# Reading a Nanobody Interface on a Bacterial Acylphosphatase, Substitution by Substitution

The target is an acylphosphatase from Rhodobacterales, a member of a family of small enzymes that hydrolyse acyl phosphates. The binder is a nanobody, a single antibody domain that reaches its target mainly through three loops, CDR1, CDR2 and CDR3. The site poses a mixed chemical problem. Much of it is the greasy face of two helices, which rewards close-fitting nonpolar side chains, but charged and polar groups are scattered among the grease and need partners of their own.

Everything described here, structures and outcomes alike, is computed; no assay has tested it.

Target sequence: MTRAADPDPFRPAGAVPLLITGSLADDGFLDWIRHRAGVLDLQAEIRRLSPTAIRVTVAGPDPLIWAMEAACSLGPAGVLVEDIAREPRQ

Starting binder sequence: QVQLVETGGGLVQAGGSLRLSCATSGFLFIASLPGWYRQAPGKERELVASILLNGFTRYADSVKGRFTISRDNAKNTISLEMNSLKPDDTAVYYCNIFNLDTAKFSNWGQGTQVTVSS

Computed backbone of the complex, before any changes:
Amino acid sequence: MTRAADPDPFRPAGAVPLLITGSLADDGFLDWIRHRAGVLDLQAEIRRLSPTAIRVTVAGPDPLIWAMEAACSLGPAGVLVEDIAREPRQ
Amino acid sequence: QVQLVETGGGLVQAGGSLRLSCATSGFLFIASLPGWYRQAPGKERELVASILLNGFTRYADSVKGRFTISRDNAKNTISLEMNSLKPDDTAVYYCNIFNLDTAKFSNWGQGTQVTVSS
Repeated sequence: MTRAADPDPFRPAGAVPLLITGSLADDGFLDWIRHRAGVLDLQAEIRRLSPTAIRVTVAGPDPLIWAMEAACSLGPAGVLVEDIAREPRQ
Repeated sequence: QVQLVETGGGLVQAGGSLRLSCATSGFLFIASLPGWYRQAPGKERELVASILLNGFTRYADSVKGRFTISRDNAKNTISLEMNSLKPDDTAVYYCNIFNLDTAKFSNWGQGTQVTVSS
């Protein structure tokens, strides 16, 4: 799905890799991230790199990707998100 | 129901500063994502800055280092401090509260005009 859930005129962005860092070992966190992406109607690929780092690659309109970053910063109980950064892509 | 009123726009020379304010009449909660947007004539509306209750902020690359978004929870206001203004910043500025739980934008207000002369 390349369209945003909101029909606003904002253009879809390409795939954006987000690096989430913090205390992220909670077993349910990956499913939680997948659920949030679904609420925002974003395509998301999730890869745990370590107990302290997860990469989430999202595709969709840029304001919704900003919303995804915001949602992840809140996180569920059991995790502490310290930083979310957009990784460079070539 | 959230009501949004933008103020603080005006005419300013390049290099100048303005402070925009957004008064809300509604209740803000943890999943509220207030943000400032802008739209110049003939262009698409773009996200300028957003701020979450936990302090998480994001800025468009074009304004990073020059603009600062802030919120005052006691006054239910969201502010955008704009420094080092450029003619390219000329636009109508809108605030909006995105609901992270429903994935919906609030109703758009009339906005406030910012005009930066060279």

Residues are numbered sequentially along each chain as shown, not by an antibody numbering scheme.

On the target, Val39, Leu40, Leu64, Trp66, Ala67, Ala70, Ala71 and Leu74 supply most of the nonpolar surface. Arg36, Glu69 and Arg86 bring charge, and Ser73 offers a polar contact. In the starting model, the binder's CDR1 and CDR2 cover Trp66, Ala70 and Leu74, while CDR3 reaches Leu40 and Ala67. This starting design is the first "current lead". Each variant below is built on the current lead and compared with it.

## F56K/R58V

Both substitutions fall in CDR2: lysine replaces Phe56 and valine replaces Arg58. Binding-wise, the F56K/R58V variant is predicted to be severely impaired, so the starting design remains the current lead. Before the change, the binder's Phe56 lies against the target's Glu69, Ala70 and Ser73, while Arg58 forms a salt bridge with Glu69, hydrogen-bonds to the backbone of Ile84 and covers Trp66. Afterwards, the model cannot place either new side chain reliably. A likely factor is that valine has no charge to offer Glu69, though the pair cannot be separated.

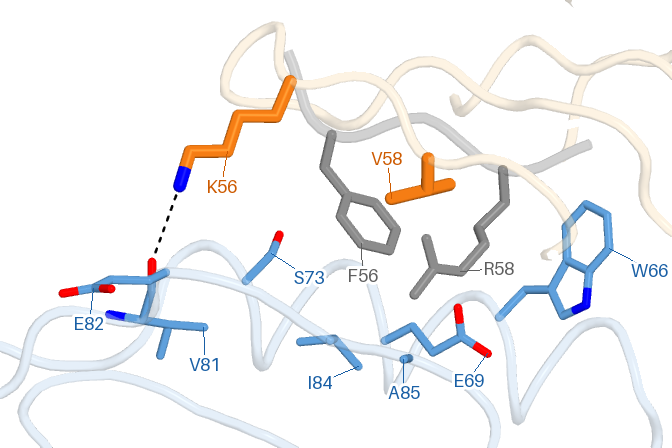
Close-up of F56K/R58V, with the old side chains in gray, the new ones in orange and target residues including Trp66, Glu69 and Ser73 in blue. Throughout, dashed lines are the polar contacts of just the one model drawn; a bond that most other predictions lack is treated as absent in the text.

## F29S/F105Y

Serine replaces Phe29 in CDR1, and tyrosine replaces Phe105 in CDR3. The predicted effect on target engagement is comparable to the current lead, which is kept. Position 29 has no steady target contact before or after. Position 105 rests on the target's Phe10 in both models, plausibly because tyrosine keeps the aromatic ring of phenylalanine.

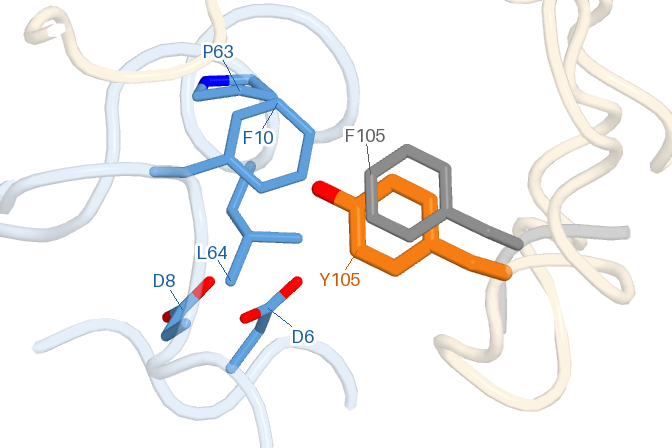
Close-up of F105Y, with target residues including Phe10, Pro63 and Leu64.

## Y59L/A103W

Leucine replaces Tyr59 in CDR2, and tryptophan replaces Ala103 in CDR3. The predicted consequence of Y59L/A103W is much weaker binding, and the current lead stands. Tyr59 only grazes the target's Trp66 to begin with, whereas Ala103 sits against Leu40. Neither replacement gets a trustworthy position in the new model. Tryptophan is far larger than alanine, so crowding at 103 may contribute, but the pairing leaves that open.

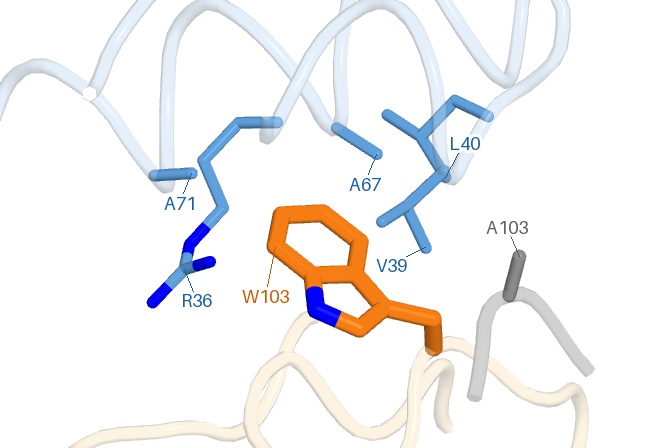
Close-up of A103W, with target residues including Arg36, Val39, Leu40 and Ala67.

## R58F/Y59F

Two neighbours in CDR2 both become phenylalanine. Our calculations indicate that R58F/Y59F disfavors complex formation with the target, and the current lead is unchanged. Phe58 still covers the target's Trp66 and Glu69 and adds Ala70, but the salt bridge to Glu69 and the hydrogen bond to the Ile84 backbone are gone. Position 59 grazes Trp66 as before. Nearby, the binder's Asn54 loses its hydrogen bond to Ser73, and Phe56 loses Glu69 and Ala70. The extra nonpolar surface probably does not repay the lost charge pairing.

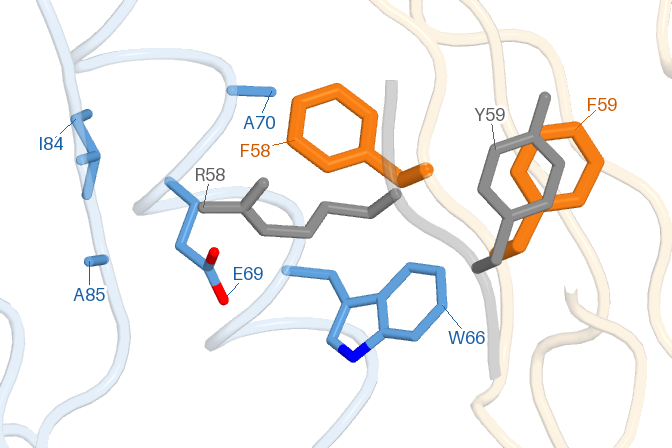
Close-up of R58F/Y59F, with target residues including Trp66, Glu69, Ala70 and Ile84.

## L52W/L100E

Tryptophan replaces Leu52 in CDR2, and glutamate replaces Leu100 in CDR3. Predicted affinity is greatly diminished versus the current lead, which carries on. Leu52 originally lies on the target's Ala70 and Leu74. Leu100 covers Ala67 and Ala70, and its backbone hydrogen-bonds to Arg36. Neither new residue can be placed with confidence. A charged glutamate is a poor substitute for leucine against alanines, which may be part of the cause; the share due to L52W is unknown.

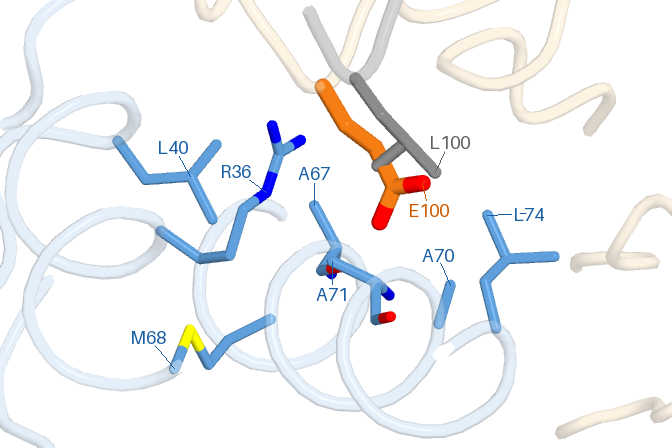
Close-up of L100E, laid onto the earlier design's pose, with target residues including Arg36, Ala67, Ala70 and Leu74.

## A31E/F105Y

Glutamate replaces Ala31 in CDR1, and tyrosine again replaces Phe105 in CDR3. Binding-wise, the A31E/F105Y variant is predicted to be improved, and it becomes the current lead. The contacts do not explain why. Glu31 has no steady target contact, and Tyr105 leaves the target's Phe10 to graze Pro63. The binder's framework residues Tyr37, Glu44 and Arg45 also lose their contacts with Phe10 and Arg11. Arg58 now packs on Arg86, a neighbour of like charge. F105Y is neutral beside F29S, which hints at a role for A31E without isolating it.

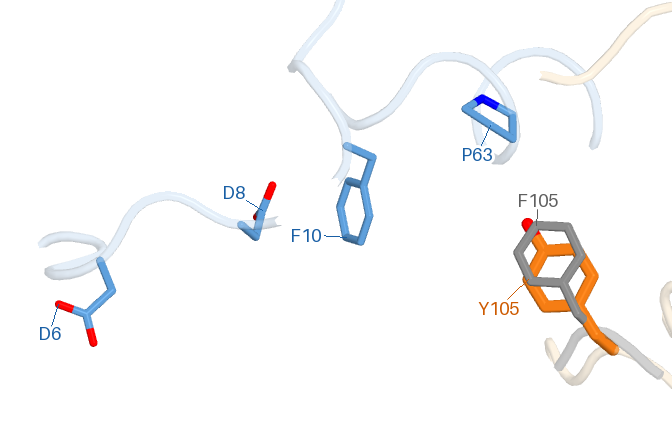
Close-up of F105Y, with target residues including Asp8, Phe10 and Pro63.

## L33I/R58Q

Isoleucine replaces Leu33 in CDR1, and glutamine replaces Arg58 in CDR2. The effect on target engagement is predicted to be reduced relative to the current lead, which is retained. Leu33 touches the target's Ala67 and Ala70; Ile33 keeps only Ala70. Gln58 stays on Trp66 and hydrogen-bonds to its backbone, but gives up the salt bridge to Glu69. Elsewhere, the binder's Leu47, Ala60 and Leu100 each lose a contact. Glutamine is polar but uncharged, so the missing charge is a reasonable suspect.

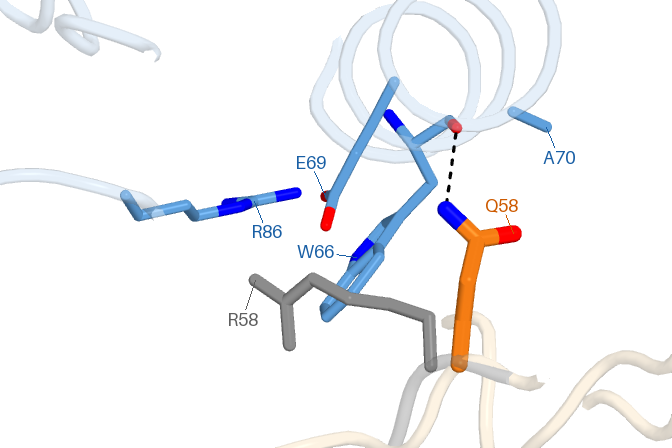
Close-up of R58Q, with target residues Trp66, Glu69, Ala70 and Arg86.

## F56M/L100I

Methionine replaces Phe56 in CDR2, and isoleucine replaces Leu100 in CDR3. The predicted consequence of F56M/L100I is much weaker binding, leaving the current lead in place. Yet most contacts survive. Met56 keeps the target's Ala70 and Ser73 but loses Glu69, while Ile100 keeps Ala67, Ala71 and the backbone hydrogen bond to Arg36 but loses Ala70. Asn54 also leaves Leu74, and Arg58 moves away from Arg86. These modest losses do not account for so large a predicted drop.

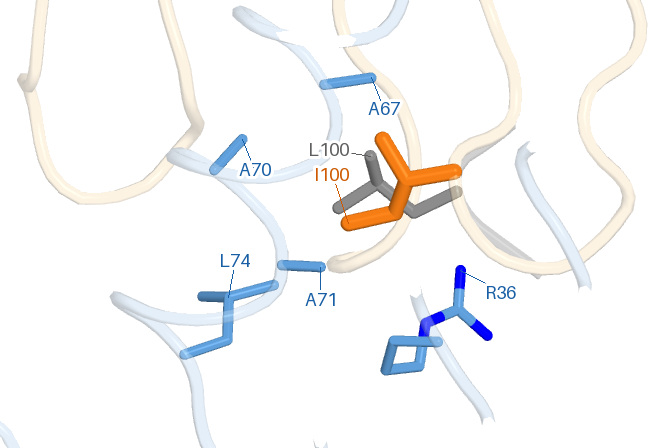
Close-up of L100I, with target residues including Arg36, Ala67, Ala70 and Ala71.

## Y59L/L100D

Leucine replaces Tyr59 in CDR2, and aspartate replaces Leu100 in CDR3. Our calculations indicate that Y59L/L100D strongly disfavors complex formation with the target, and the current lead holds. Tyr59 has only a glancing contact with the target's Trp66, while Leu100 covers Ala67, Ala70 and Ala71. The model gives no dependable position for either replacement. As with glutamate, putting a charged side chain where leucine meets alanines is a plausible penalty, though Y59L may also contribute.

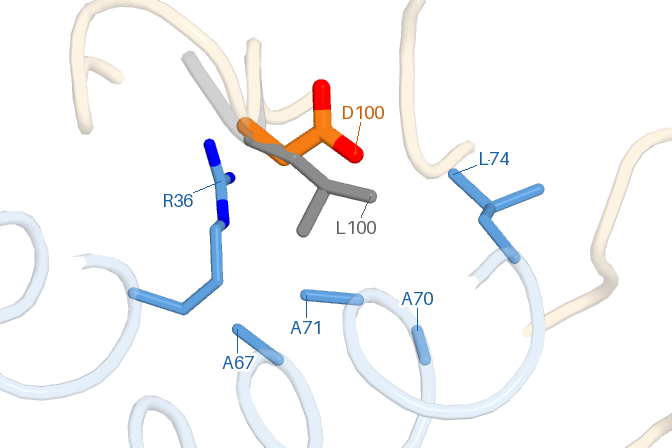
Close-up of L100D, laid onto the earlier design's pose, with target residues including Arg36, Ala67, Ala70 and Ala71.

## S50V/L52Y

Both substitutions are in CDR2: valine replaces Ser50 and tyrosine replaces Leu52. Predicted affinity is greatly diminished versus the current lead, which is not replaced. Ser50 sits against the target's Trp66, and Leu52 against Ala70 and Leu74. Neither new side chain has a reliable placement, so the model shows what is lost but not why. Both new residues are larger than those they replace, so a tighter fit may be involved.

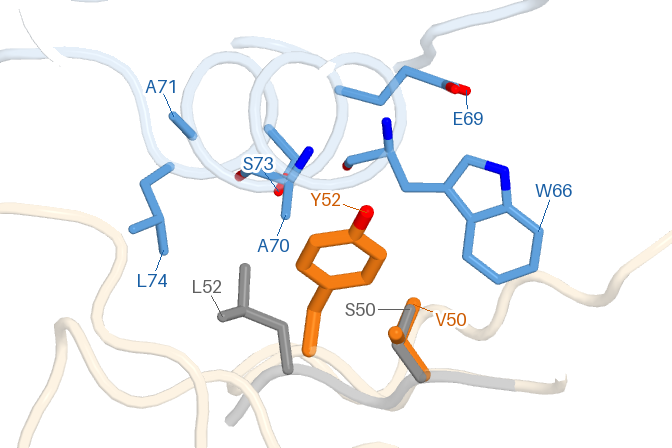
Close-up of S50V/L52Y, laid onto the earlier design's pose, with target residues including Trp66, Ala70, Ser73 and Leu74.

## F29S/T102S

Serine replaces Phe29 in CDR1 and Thr102 in CDR3. Binding-wise, the F29S/T102S variant is predicted to be improved, and it becomes the current lead. Neither position has a steady target contact before or after. The visible gain is elsewhere: the binder's Glu31, carried over from A31E, now forms a salt bridge with the target's Arg36. Against that, Asn54 leaves Leu74 and Leu100 loses its backbone hydrogen bond to Arg36. The new pairing of opposite charges may help, but how these two substitutions bring it about is unclear.

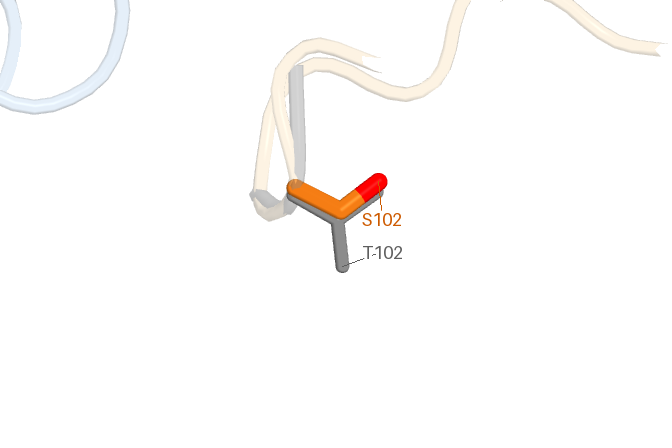
Close-up of T102S, where no target residue is close enough to be drawn.

## L52Y/F98V

Tyrosine replaces Leu52 in CDR2, and valine replaces Phe98 in CDR3. The effect on target engagement is predicted to be comparable to the current lead, which is kept. Tyr52 still lies on the target's Ala70 and Leu74. Phe98 packs against Leu40, Leu64 and Ala67, whereas the smaller Val98 only skims Pro63, Leu64 and Ala67. Other contacts trade places: Glu31 loses its salt bridge with Arg36, while the binder's Glu44 gains one with Arg11 and Leu100 regains its backbone hydrogen bond. Gains and losses may roughly cancel.

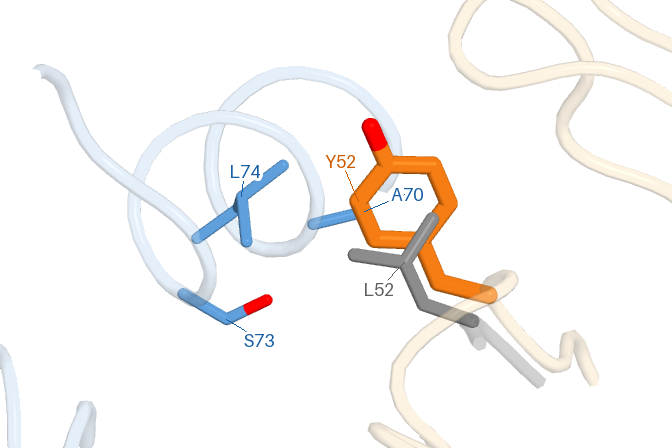
Close-up of L52Y, with target residues Ala70, Ser73 and Leu74.

## L52R/N54K

CDR2 receives two basic residues, arginine for Leu52 and lysine for Asn54. The predicted consequence of L52R/N54K is weaker binding, so the current lead remains. Arg52 keeps the target's Ala70 and hydrogen-bonds to its backbone, but loses Leu74. Asn54 starts with hydrogen bonds to both the side chain and the backbone of Ser73; Lys54 has no steady contact. Losing those polar contacts probably matters, although the change at 52 could matter too.

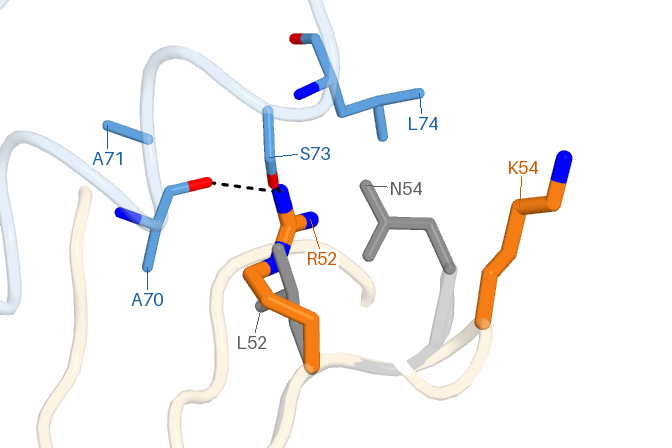
Close-up of L52R/N54K, with target residues Ala70, Ala71, Ser73 and Leu74.

## L33I/A103V

Isoleucine replaces Leu33 in CDR1, and valine replaces Ala103 in CDR3. Our calculations indicate that L33I/A103V strongly disfavors complex formation with the target, and the current lead persists. Leu33 covers the target's Ala67 and Ala70, while Ala103 fits against Val39 and Leu40. Both replacements lack a dependable position in the model. Valine is only modestly bigger than alanine, but like tryptophan it adds bulk at 103, so limited space there is a fair guess.

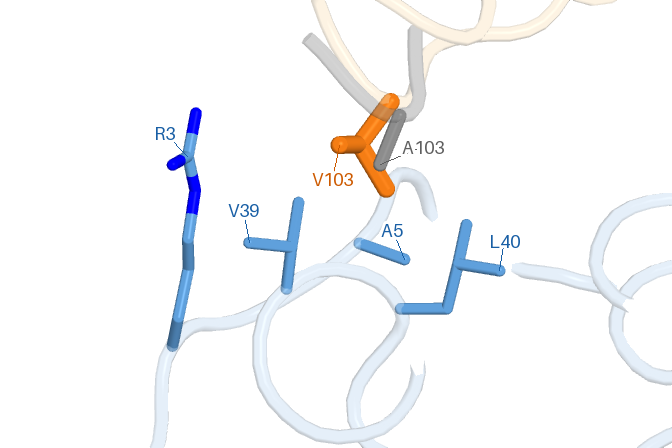
Close-up of A103V, with target residues Arg3, Ala5, Val39 and Leu40.

## L33V/R58D

Valine replaces Leu33 in CDR1, and aspartate replaces Arg58 in CDR2. Predicted affinity is greatly diminished versus the current lead, which is left as it was. Leu33 covers the target's Ala67 and Ala70; Arg58 rests on Trp66 and pairs with Glu69. Neither new residue is placed with confidence. The likeliest contributor is charge, since aspartate would set a negative group near the negative Glu69. Arg86 is also nearby, but its opposite charge does not rescue the prediction.

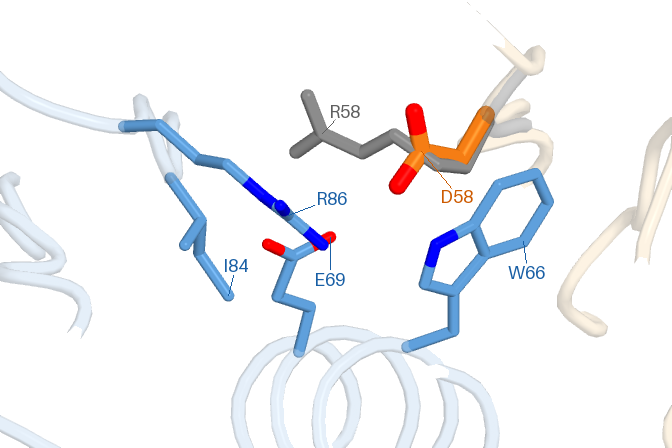
Close-up of R58D, laid onto the earlier design's pose, with target residues Trp66, Glu69, Ile84 and Arg86.

## S50R/L52A

In CDR2, arginine replaces Ser50 and alanine replaces Leu52. Binding-wise, the S50R/L52A variant is predicted to be severely impaired, and the current lead goes forward. Arg50 stays on the target's Trp66 and adds a hydrogen bond to the Pro63 backbone. Ala52, however, only grazes Ala70 and Ser73, losing Leu74. Asn54 picks up Leu74, but in CDR3 Leu100 loses Ala70 and Ala103 loses Leu40. Alanine's small side chain probably leaves the nonpolar surface poorly covered, though S50R may share the blame.

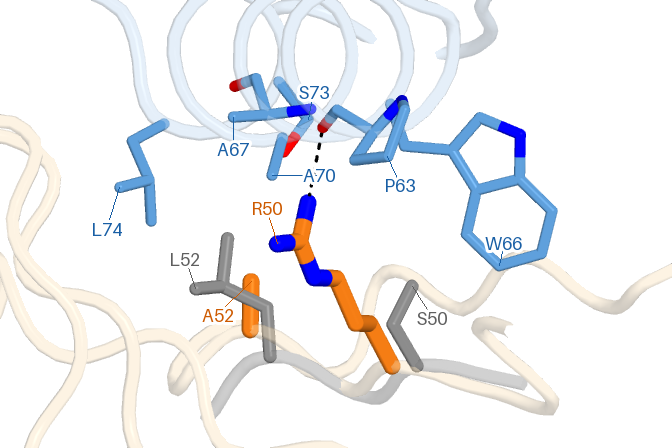
Close-up of S50R/L52A, with target residues including Pro63, Trp66, Ala70 and Leu74.

## P34F/T57K

Phenylalanine replaces Pro34 in CDR1, and lysine replaces Thr57 in CDR2. The effect on target engagement is predicted to be improved relative to the current lead, and this variant takes its place. Neither position has a steady target contact before or after, and no other contact changes. The contacts therefore offer no explanation, and the gain cannot be assigned to either substitution.

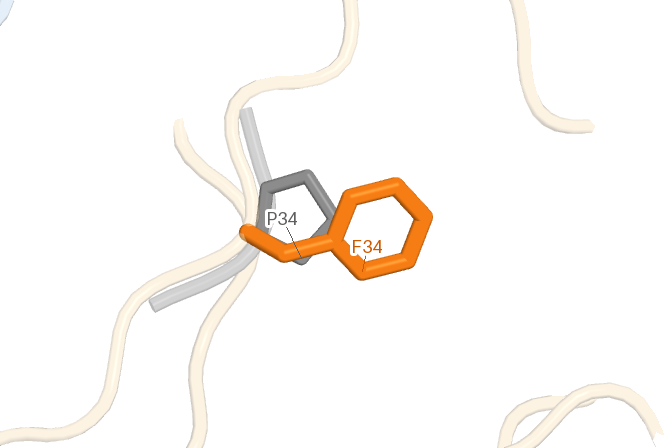
Close-up of P34F, where no target residue is close enough to be drawn.

## I30V/R58V

Valine replaces Ile30 in CDR1 and Arg58 in CDR2. The predicted consequence of I30V/R58V is weaker binding, and the current lead is undisturbed. Ile30 lies on the target's Leu74, which the shorter Val30 only brushes. Val58 still covers Trp66 but has no salt bridge to Glu69. The binder's Ser50 and Ala60 also lose Trp66. Loss of the charge at 58 is again a plausible cause, with a possible contribution from position 30.

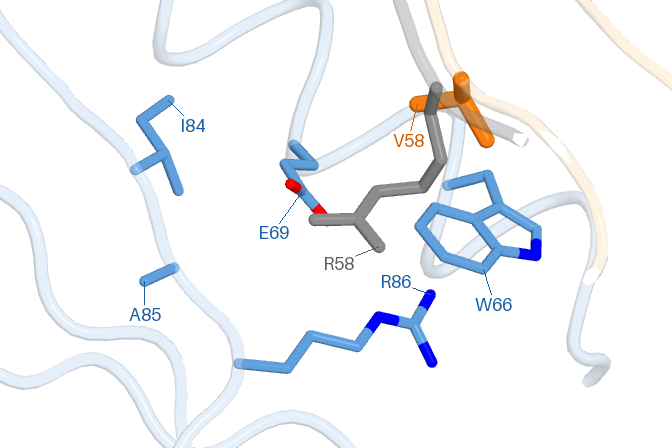
Close-up of R58V, with target residues including Trp66, Glu69, Ile84 and Arg86.

## F56V/S102N

Valine replaces Phe56 in CDR2, and asparagine replaces Ser102 in CDR3. Our calculations indicate that F56V/S102N disfavors complex formation with the target, so the current lead stays. Phe56 covers the target's Glu69, Ala70 and Ser73, whereas Val56 has no steady contact. Position 102 skims Val39 in both models. Asn54 also loses its hydrogen bonds to Ser73. Valine is probably too small to fill the space of the phenylalanine ring.

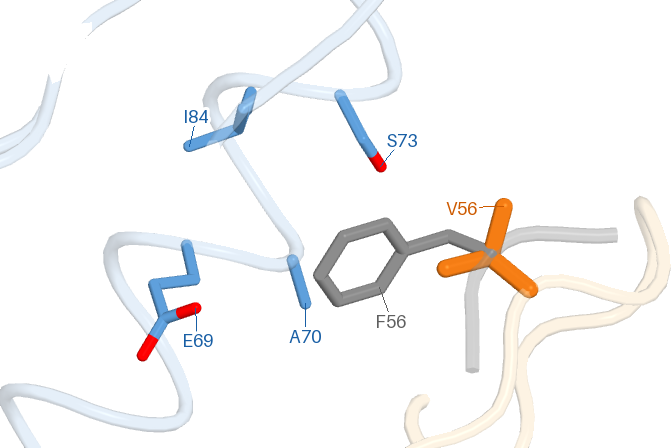
Close-up of F56V, with target residues Glu69, Ala70, Ser73 and Ile84.

## The overall best design

The best design overall is the P34F/T57K variant, which also carries A31E, F105Y, F29S and T102S. It is predicted to bind far better than the starting design, and its modelled interface is confident. Whether it binds in reality is unknown.

Final binder sequence: QVQLVETGGGLVQAGGSLRLSCATSGFLSIESLFGWYRQAPGKERELVASILLNGFKRYADSVKGRFTISRDNAKNTISLEMNSLKPDDTAVYYCNIFNLDSAKYSNWGQGTQVTVSS

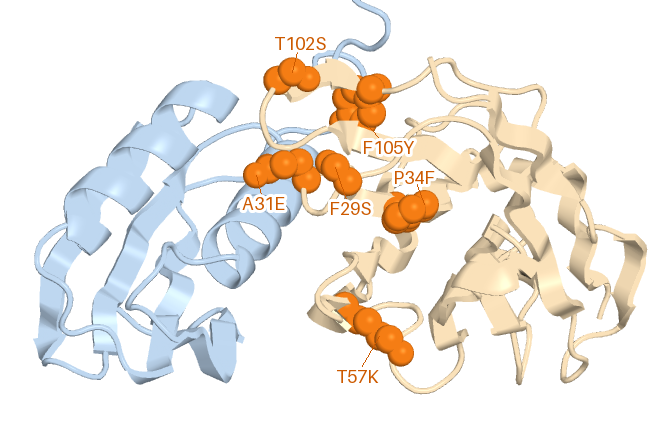
The whole final complex, with the target in pale blue, the binder in pale orange and the side chains that differ from the start as orange spheres.

## What this target wants from a binder

Since every variant carries two substitutions, these lessons are what the predictions favor, not proofs about single residues.

The clearest preference is for arginine at binder position 58, beside the target's Trp66 and Glu69. Valine, phenylalanine, glutamine and aspartate all appear there only in variants predicted to be worse. Nonpolar cover or a hydrogen bond does not seem to replace the positive charge.

Around it, the predictions favor a large aromatic at 56, where lysine, methionine and valine all accompany losses, and asparagine at 54 to hydrogen-bond with Ser73. Leucine is favored at 33 and 100, against the target's alanines. Even isoleucine appears at both only in losing variants, and acidic residues at 100 look especially unpromising. Position 52 needs to cover Ala70 and Leu74. Leucine does so, and tyrosine is tolerated alongside F98V but not alongside S50V, while tryptophan, arginine and alanine all come with losses.

Small residues are favored where the binder sits close: serine at 50 and alanine at 103, since every larger replacement tried there belongs to a much weaker predicted variant. Position 98 seems more forgiving, as valine is tolerated there together with L52Y.

Finally, not every predicted gain comes from a new contact at the substituted position. Glu31 comes to pair with Arg36 only in a later variant, and the gain with P34F/T57K has no visible cause. The predictions favor keeping the core contacts intact and exploring the positions around them, while avoiding lost charge at 58, acid at 100 and added bulk at 50 or 103.